The site on this target, the archaeal UPF0235 protein D7I13_05975, poses a problem of mixed chemistry. Its loops and strands set arginines among acidic groups, small hydroxyls and hydrophobic side chains, so a binder must cover the greasy patches while replacing the water it strips from the polar ones.

Target sequence: MRCYLNLPRKGSAVSVASCLTSTLDGSVLVDVEVSPQSRRSGIKGINTWRSRLSVAVRAEARDGRANQAVLHVFSRLLDIDANRVSIVAGRRSTLKSVRIERMDAEALLQRLEHLLEGLP

Starting nanobody (VHH): EVQLVESGGGLVQPGGSLRLSCAASRFSLYKAYAYWVRQAPGKGLEWVSEIFARSTRTKYPDSVKGRFTISRDNAKNTLYLQMNSLRPEDTAVYYCAAVVANEEGGYFSDSDYRGQGTLVTVSS

This is the structural model for those sequences.
Amino acid sequence: MRCYLNLPRKGSAVSVASCLTSTLDGSVLVDVEVSPQSRRSGIKGINTWRSRLSVAVRAEARDGRANQAVLHVFSRLLDIDANRVSIVAGRRSTLKSVRIERMDAEALLQRLEHLLEGLP
Amino acid sequence: EVQLVESGGGLVQPGGSLRLSCAASRFSLYKAYAYWVRQAPGKGLEWVSEIFARSTRTKYPDSVKGRFTISRDNAKNTLYLQMNSLRPEDTAVYYCAAVVANEEGGYFSDSDYRGQGTLVTVSS
């Protein structure tokens, strides 16, 4: 694969907002890019040219293991029950959409912006 | 070899329209997360549209929402970007990009493809 794109930039408010979509049922979709088999789990930053939040997990990219790890990252980050978090697109791709039920998009945006500002 | 080939760029006056095309070979665009991104002179890359794999879901940044429309013709394996109400700040090299999930033996990985770009100049 040939690469003509600049490297992804560390997050910004505009870039983070682009990763989030409010739904009519009160959920927020978070579009993510997952790095499996990482040394640590958590949010790494943002891929601005794909408008995806970069998420690392230790799990392998197989058989739902990575998917469960991604749900756990969000459940722990937001201190919410795991049953409020699900994968709604990209179950067999590193590009996934995560649904978070009963979540205010602006509150989530502020939380993620704060987290990204604290990254090295 | 997989290729993405953009076309349709050119010089257009402010307020004008252009339709960009991106022909894909050796993989199905329907199965890809497909993108248009752009790079203005002296600036970094900016995302301008996505159409989701196996889906009709699309999304746009506020800077182009309502003016640009991404679409996919599965029979022609071609991605389009319809650009209306063009402004000088839309001047950029526009790139087509795609991400395809691969699955073998219960494992999955992604392939990431990008074209060479097509220049759009919006100027009086």

Residues are numbered sequentially along each chain, not by an antibody scheme. All structures are predicted, and each effect comes from a computed assessment of the interface rather than a measurement. Each round mutates the working design, the best so far, and only improvements are carried forward.

## Round 1: F108Y

Problem. In the binder's CDR3, F108 lies against target A61, R62, R92 and S93, with a backbone hydrogen bond to A61. Classify predicted binding after F108Y as increased, decreased or unchanged.

Solution. Greatly decreased. The variant cannot be placed reliably, so no contacts explain the cost of the added hydroxyl.

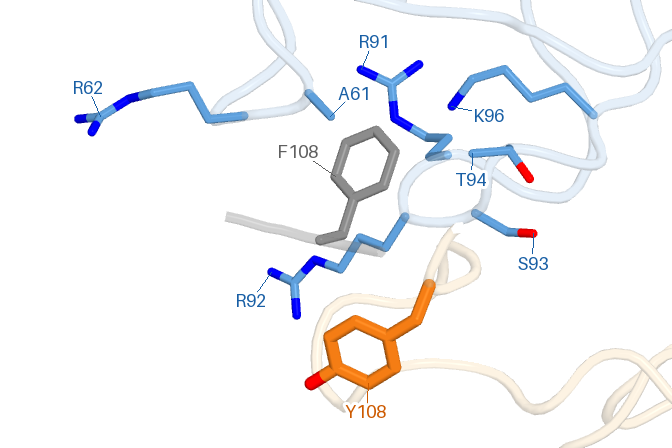
F108Y overlaid on the earlier pose, with the old side chain gray, the new one orange and target residues, including A61, R92 and K96, blue. In every panel, a dashed line is a polar contact in that particular model; the text goes by what most predictions agree on, which may be fewer bonds.

## Round 2: D110S

Problem. Binder D110, in CDR3, hydrogen-bonds to target S93 and T94, including the T94 backbone. After D110S, how well is the nanobody expected to bind?

Solution. Probably far less well, and its position becomes uncertain. Serine likely lacks the reach and the paired oxygens that let aspartate hold this loop.

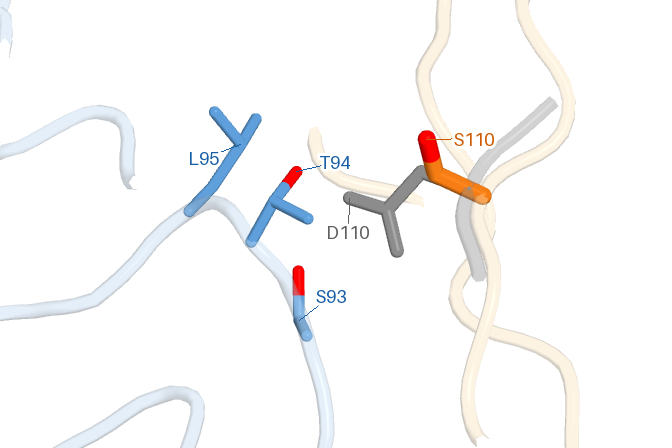
D110S overlaid on the earlier pose, beside target S93, T94 and L95.

## Round 3: G106Y

Problem. Binder G106, in CDR3, only grazes target A61, R62 and D63. Does G106Y reduce predicted binding?

Solution. Yes, sharply, and no dependable arrangement emerges. The loop may need glycine's small size or backbone freedom.

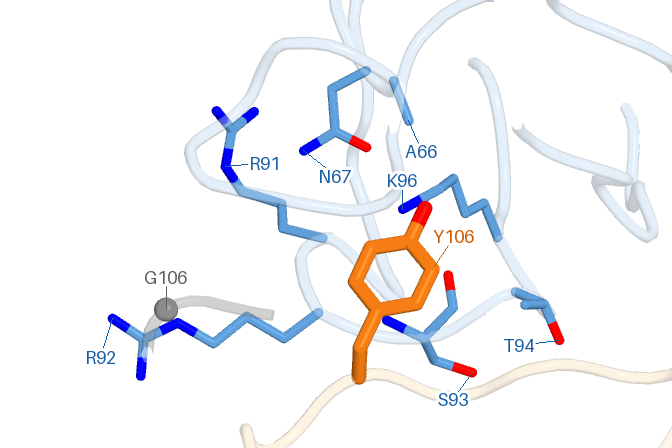
G106Y overlaid on the earlier pose, near target N67, R92 and S93.

## Round 4: Y107K

Problem. Binder Y107, in CDR3, rests against target E60 and R62 and hydrogen-bonds to both. State what Y107K does to predicted affinity.

Solution. It raises it, and Y107K enters the working design. K107 keeps only a contact with target R62. Binder L45 and R114 now meet target W49, while binder Y33, K59 and F108 lose interactions with target G90, S51 and R62, respectively. A small resettling of the interface may help, but the local contacts do not explain the gain.

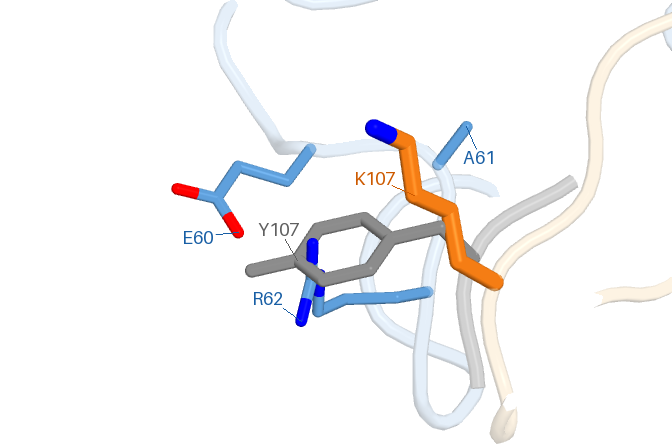
Y107K with target E60, A61 and R62.

## Round 5: K107R

Problem. Binder K107 now leans on target R62. Is the nanobody predicted to attach better after K107R?

Solution. No, far less well, with no trustworthy placement. Positive charge alone seems insufficient, and arginine's broader head may fit poorly beside a target arginine.

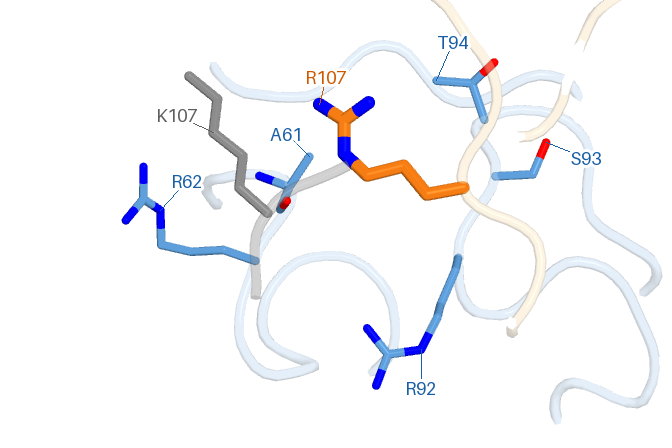
K107R overlaid on the earlier pose, near target R62 and R92.

## Round 6: D110H

Problem. Binder D110 still hydrogen-bonds to target S93 and T94. Classify the predicted effect of D110H on binding.

Solution. Greatly decreased, leaving the complex poorly defined. Since a smaller and a larger polar residue both lose, the carboxylate itself probably matters.

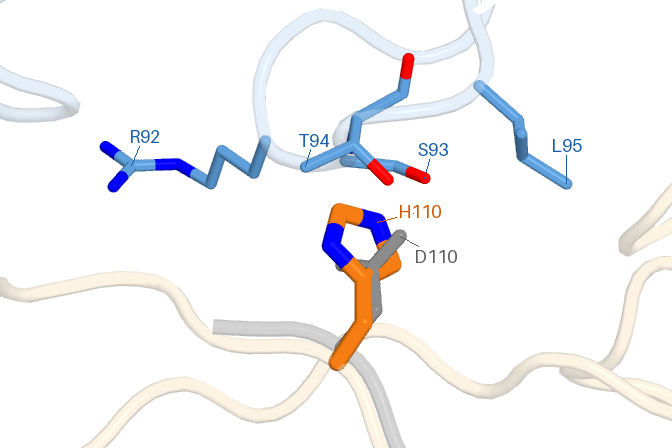
D110H overlaid on the earlier pose, beside target S93 and T94.

## Round 7: F108Y

Problem. With lysine as its neighbour, binder F108 contacts target A61, R92 and S93. After F108Y, how well is this design expected to bind?

Solution. Probably better than before, and F108Y joins the working design. Y108 preserves those contacts, reaches target T94 and hydrogen-bonds to target K96, which plausibly repays burying a hydroxyl. The mutation was very costly in round 1, and only position 107 differs, so its predicted value depends on that neighbour.

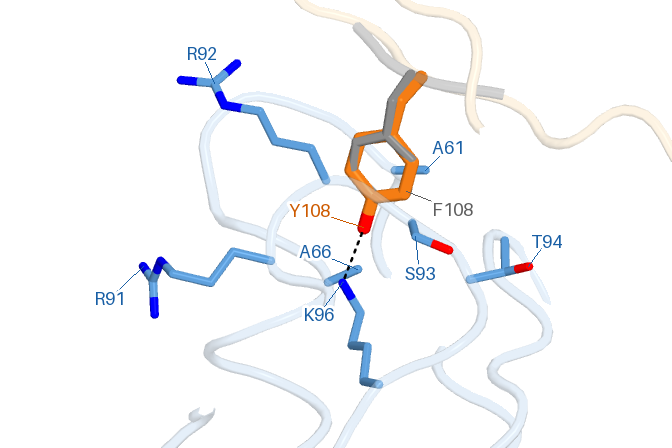
F108Y among target A61, R92, S93, T94 and K96.

## Round 8: Y33D

Problem. Binder Y33, in CDR1, touches target L95 and hydrogen-bonds to its backbone. Does Y33D reduce predicted binding?

Solution. No, it increases it, and Y33D is kept. D33 gives up the hydrogen bond but stays against L95 and forms a salt bridge with target R52, while binder R114 leaves target W49. The likely benefit is more negative charge around R52, which already pairs with binder E50.

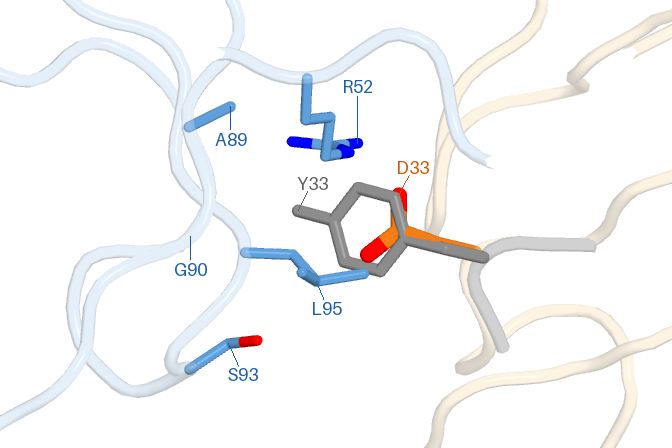
Y33D with target R52, G90 and L95.

## Round 9: K59L

Problem. Binder K59, in CDR2, forms a salt bridge with target D31 and hydrogen-bonds to the backbone of target S18 and S51. What does K59L do to predicted affinity?

Solution. It lowers it severely, and the binding geometry becomes unreliable. Leucine has no charge or side-chain donor, so it presumably leaves these target oxygens without a partner.

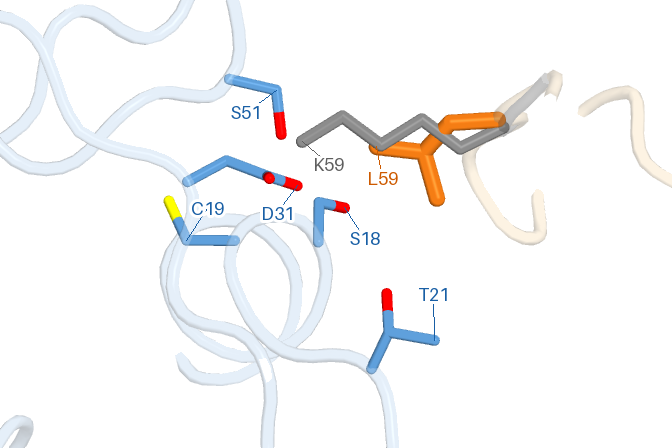
K59L overlaid on the earlier pose, near target S18, D31 and S51.

## Round 10: R57I

Problem. Binder R57, also in CDR2, pairs with target D31 and hydrogen-bonds to target T21 and S97. Say whether the modelled binder attaches better after R57I.

Solution. No, much less well. I57 makes no consistent contact with the target, probably being too short and nonpolar for these strand residues.

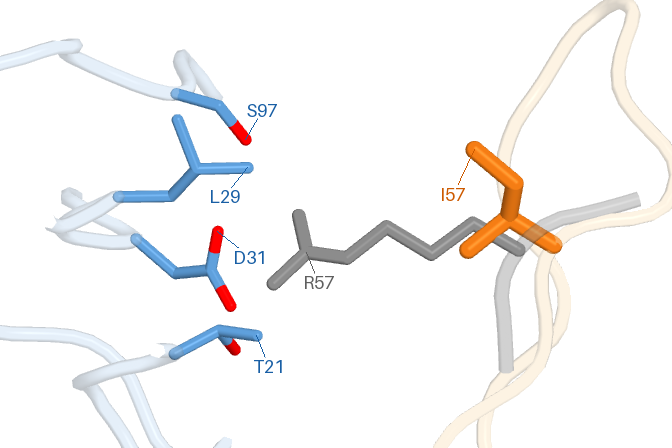
R57I with target T21, L29, D31 and S97.

## Round 11: K107Y

Problem. Binder K107 touches target R62, and K107Y would restore the starting residue alongside binder D33 and Y108. Is predicted binding increased, decreased or unchanged?

Solution. Decreased, so lysine stays. Tyrosine recovers its hydrogen bonds to target E60 and R62, yet again ranks below lysine. Those bonds may not repay their cost in lost hydration or loop strain.

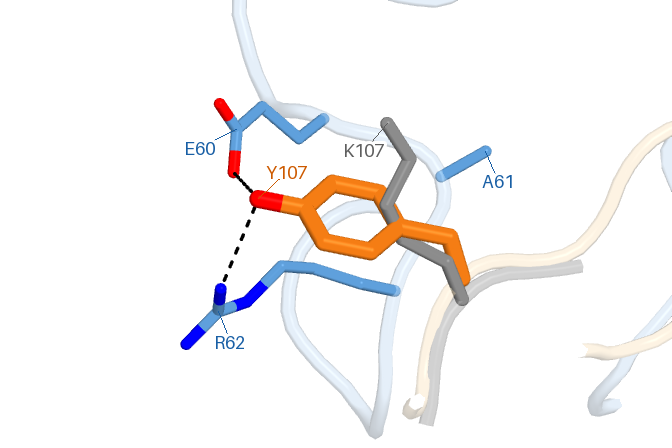
K107Y beside target E60, A61 and R62.

## Round 12: G105D

Problem. Binder G105, in CDR3, merely brushes target R62. How well is the nanobody expected to bind after G105D?

Solution. Probably about as well as before, so glycine remains. D105 is just as marginal a neighbour of R62 and forms no salt bridge. A nearby opposite charge apparently adds little unless the groups meet.

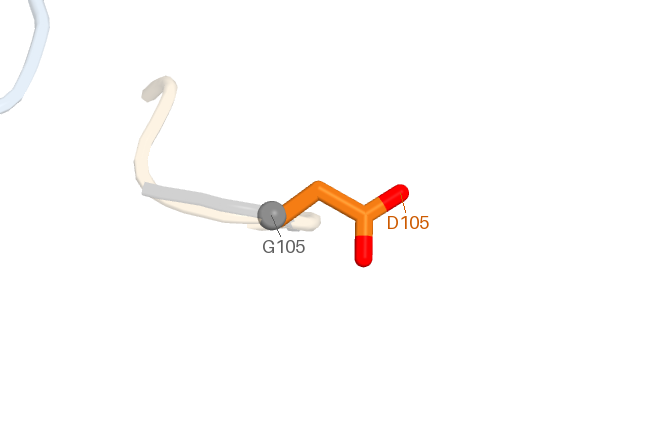
G105D, with no target residue near enough to draw.

## Round 13: R57H

Problem. Binder R57 links target T21, D31 and S97. Does R57H reduce predicted binding?

Solution. Yes, heavily. Histidine, like isoleucine, finds no lasting hold on the target. Polarity alone seems a poor substitute for arginine's length and dependable charge.

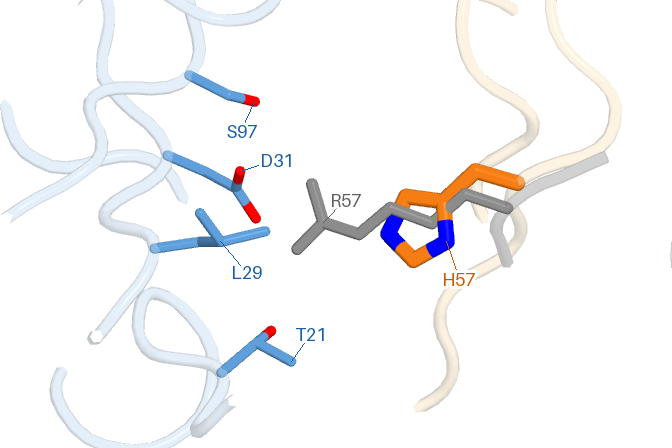
R57H with target T21, L29, D31 and S97.

## Round 14: D112R

Problem. Binder D112, in CDR3, forms a salt bridge with target R50. State what D112R does to computed affinity.

Solution. It lowers it. R112 pairs with target E33, and binder K107 gains a salt bridge to target E60, but R112 also lies against the positive R50. Turning that attraction into repulsion probably outweighs the new pairs.

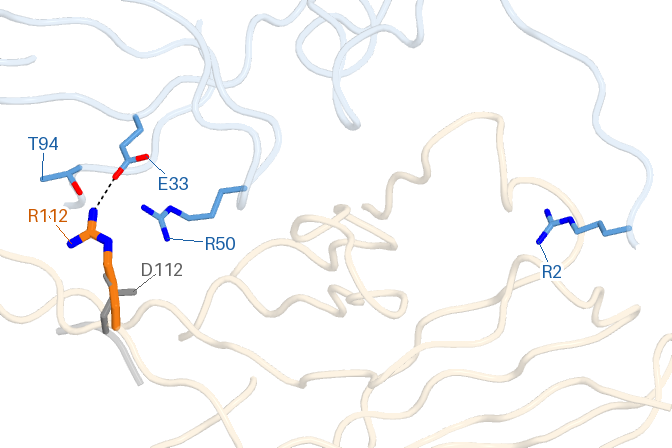
D112R near target R2, E33 and R50.

## Round 15: A101Y

Problem. Binder A101, in CDR3, sits against target S93. Is attachment predicted to improve after A101Y?

Solution. No, it weakens greatly, and no convincing complex results. A space that suits a methyl group likely cannot take an aromatic ring.

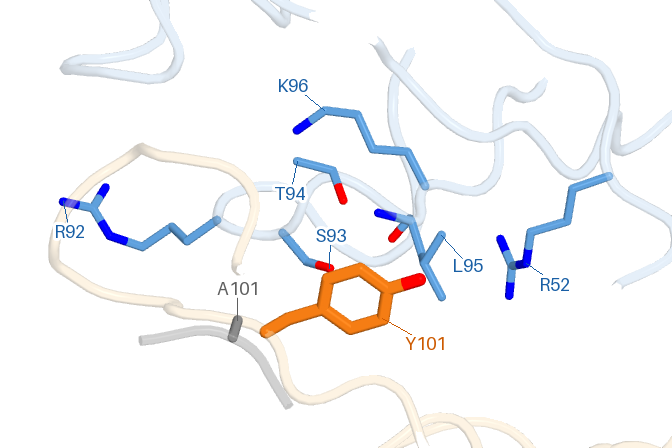
A101Y overlaid on the earlier pose, near target R92, S93 and L95.

## Round 16: G106Y

Problem. In the working design, binder G106 shares a backbone hydrogen bond with target D63. Classify the predicted effect of G106Y on binding in this setting.

Solution. Decreased. The binder shifts, setting Y106 against target A61, R62, R92 and S93, with hydrogen bonds to the A61 and S93 backbones. Binder E104 pairs with target R62 and, with binder G105, bonds to R92. However, binder D33 loses its salt bridge to target R52, and binder Y35 and A101 lose contact with target R50 and S93. Making room for the ring seems to cost more than it returns.

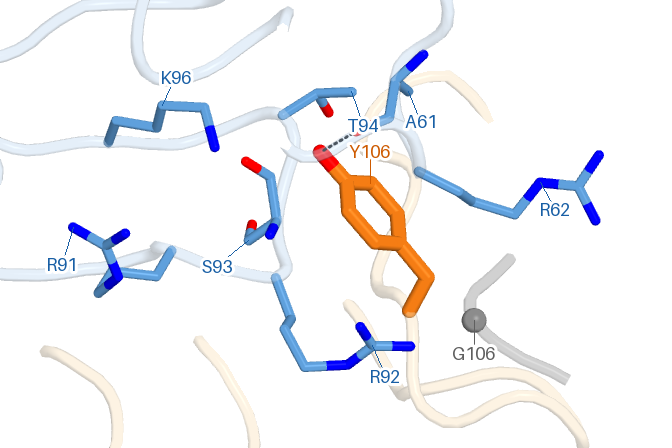
G106Y near target A61, R62, R92 and S93, with the old binder overlaid on the new pose.

## Round 17: E103D

Problem. Binder E103, in CDR3, lies along target R92 and forms a salt bridge with it. After E103D, how well is the nanobody expected to bind?

Solution. Probably about as well as before, so glutamate stays. D103 keeps the salt bridge without the packing, and binder Y108 gains contact with target R62. Charge appears to matter more than length here.

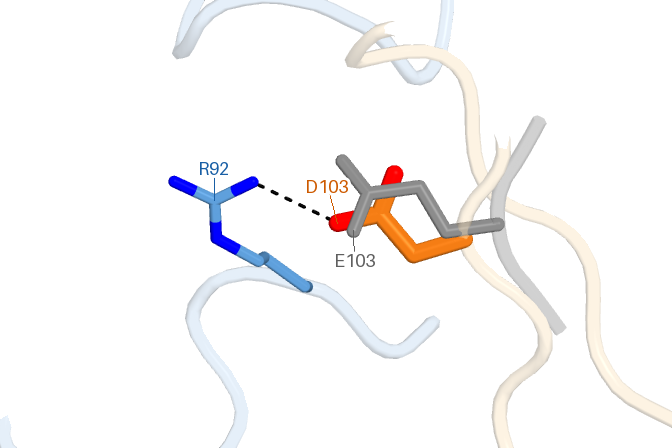
E103D with target R92.

## What the target wants

The best design is Y33D+Y107K+F108Y, predicted to bind far better than the start through a confidently modelled interface.

Final sequence: EVQLVESGGGLVQPGGSLRLSCAASRFSLYKADAYWVRQAPGKGLEWVSEIFARSTRTKYPDSVKGRFTISRDNAKNTLYLQMNSLRPEDTAVYYCAAVVANEEGGKYSDSDYRGQGTLVTVSS

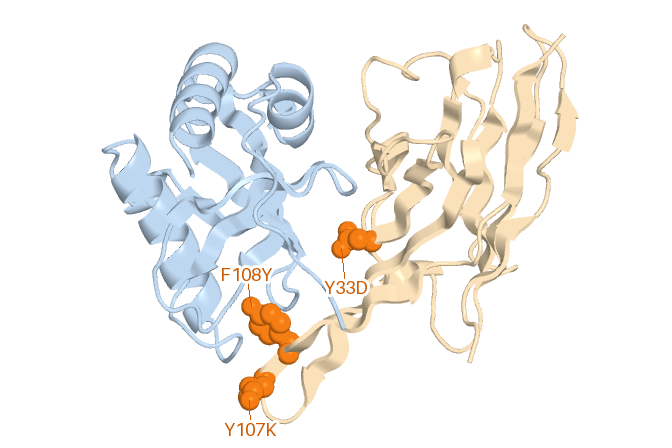
The final complex, with the target pale blue, the binder pale orange and side chains that differ from the start as orange spheres.

The predictions favor charges matched patch by patch. Long, positive R57 and K59 on the binder serve target D31 and its polar neighbours, while binder D110 holds target S93 and T94. Acids at binder positions 33, 103 and 112 answer target R52, R92 and R50, with either acid accepted at 103. Binder V37, L45 and W47 cover target W49, although no mutation tests them.

In CDR3, the predictions favor small residues at 101 and 106, lysine at 107 and, with that lysine present, tyrosine at 108. They argue against bulky rings at 101 or 106, arginine or tyrosine at 107, a positive charge facing target R50, and removing the charges at binder positions 57, 59 or 110.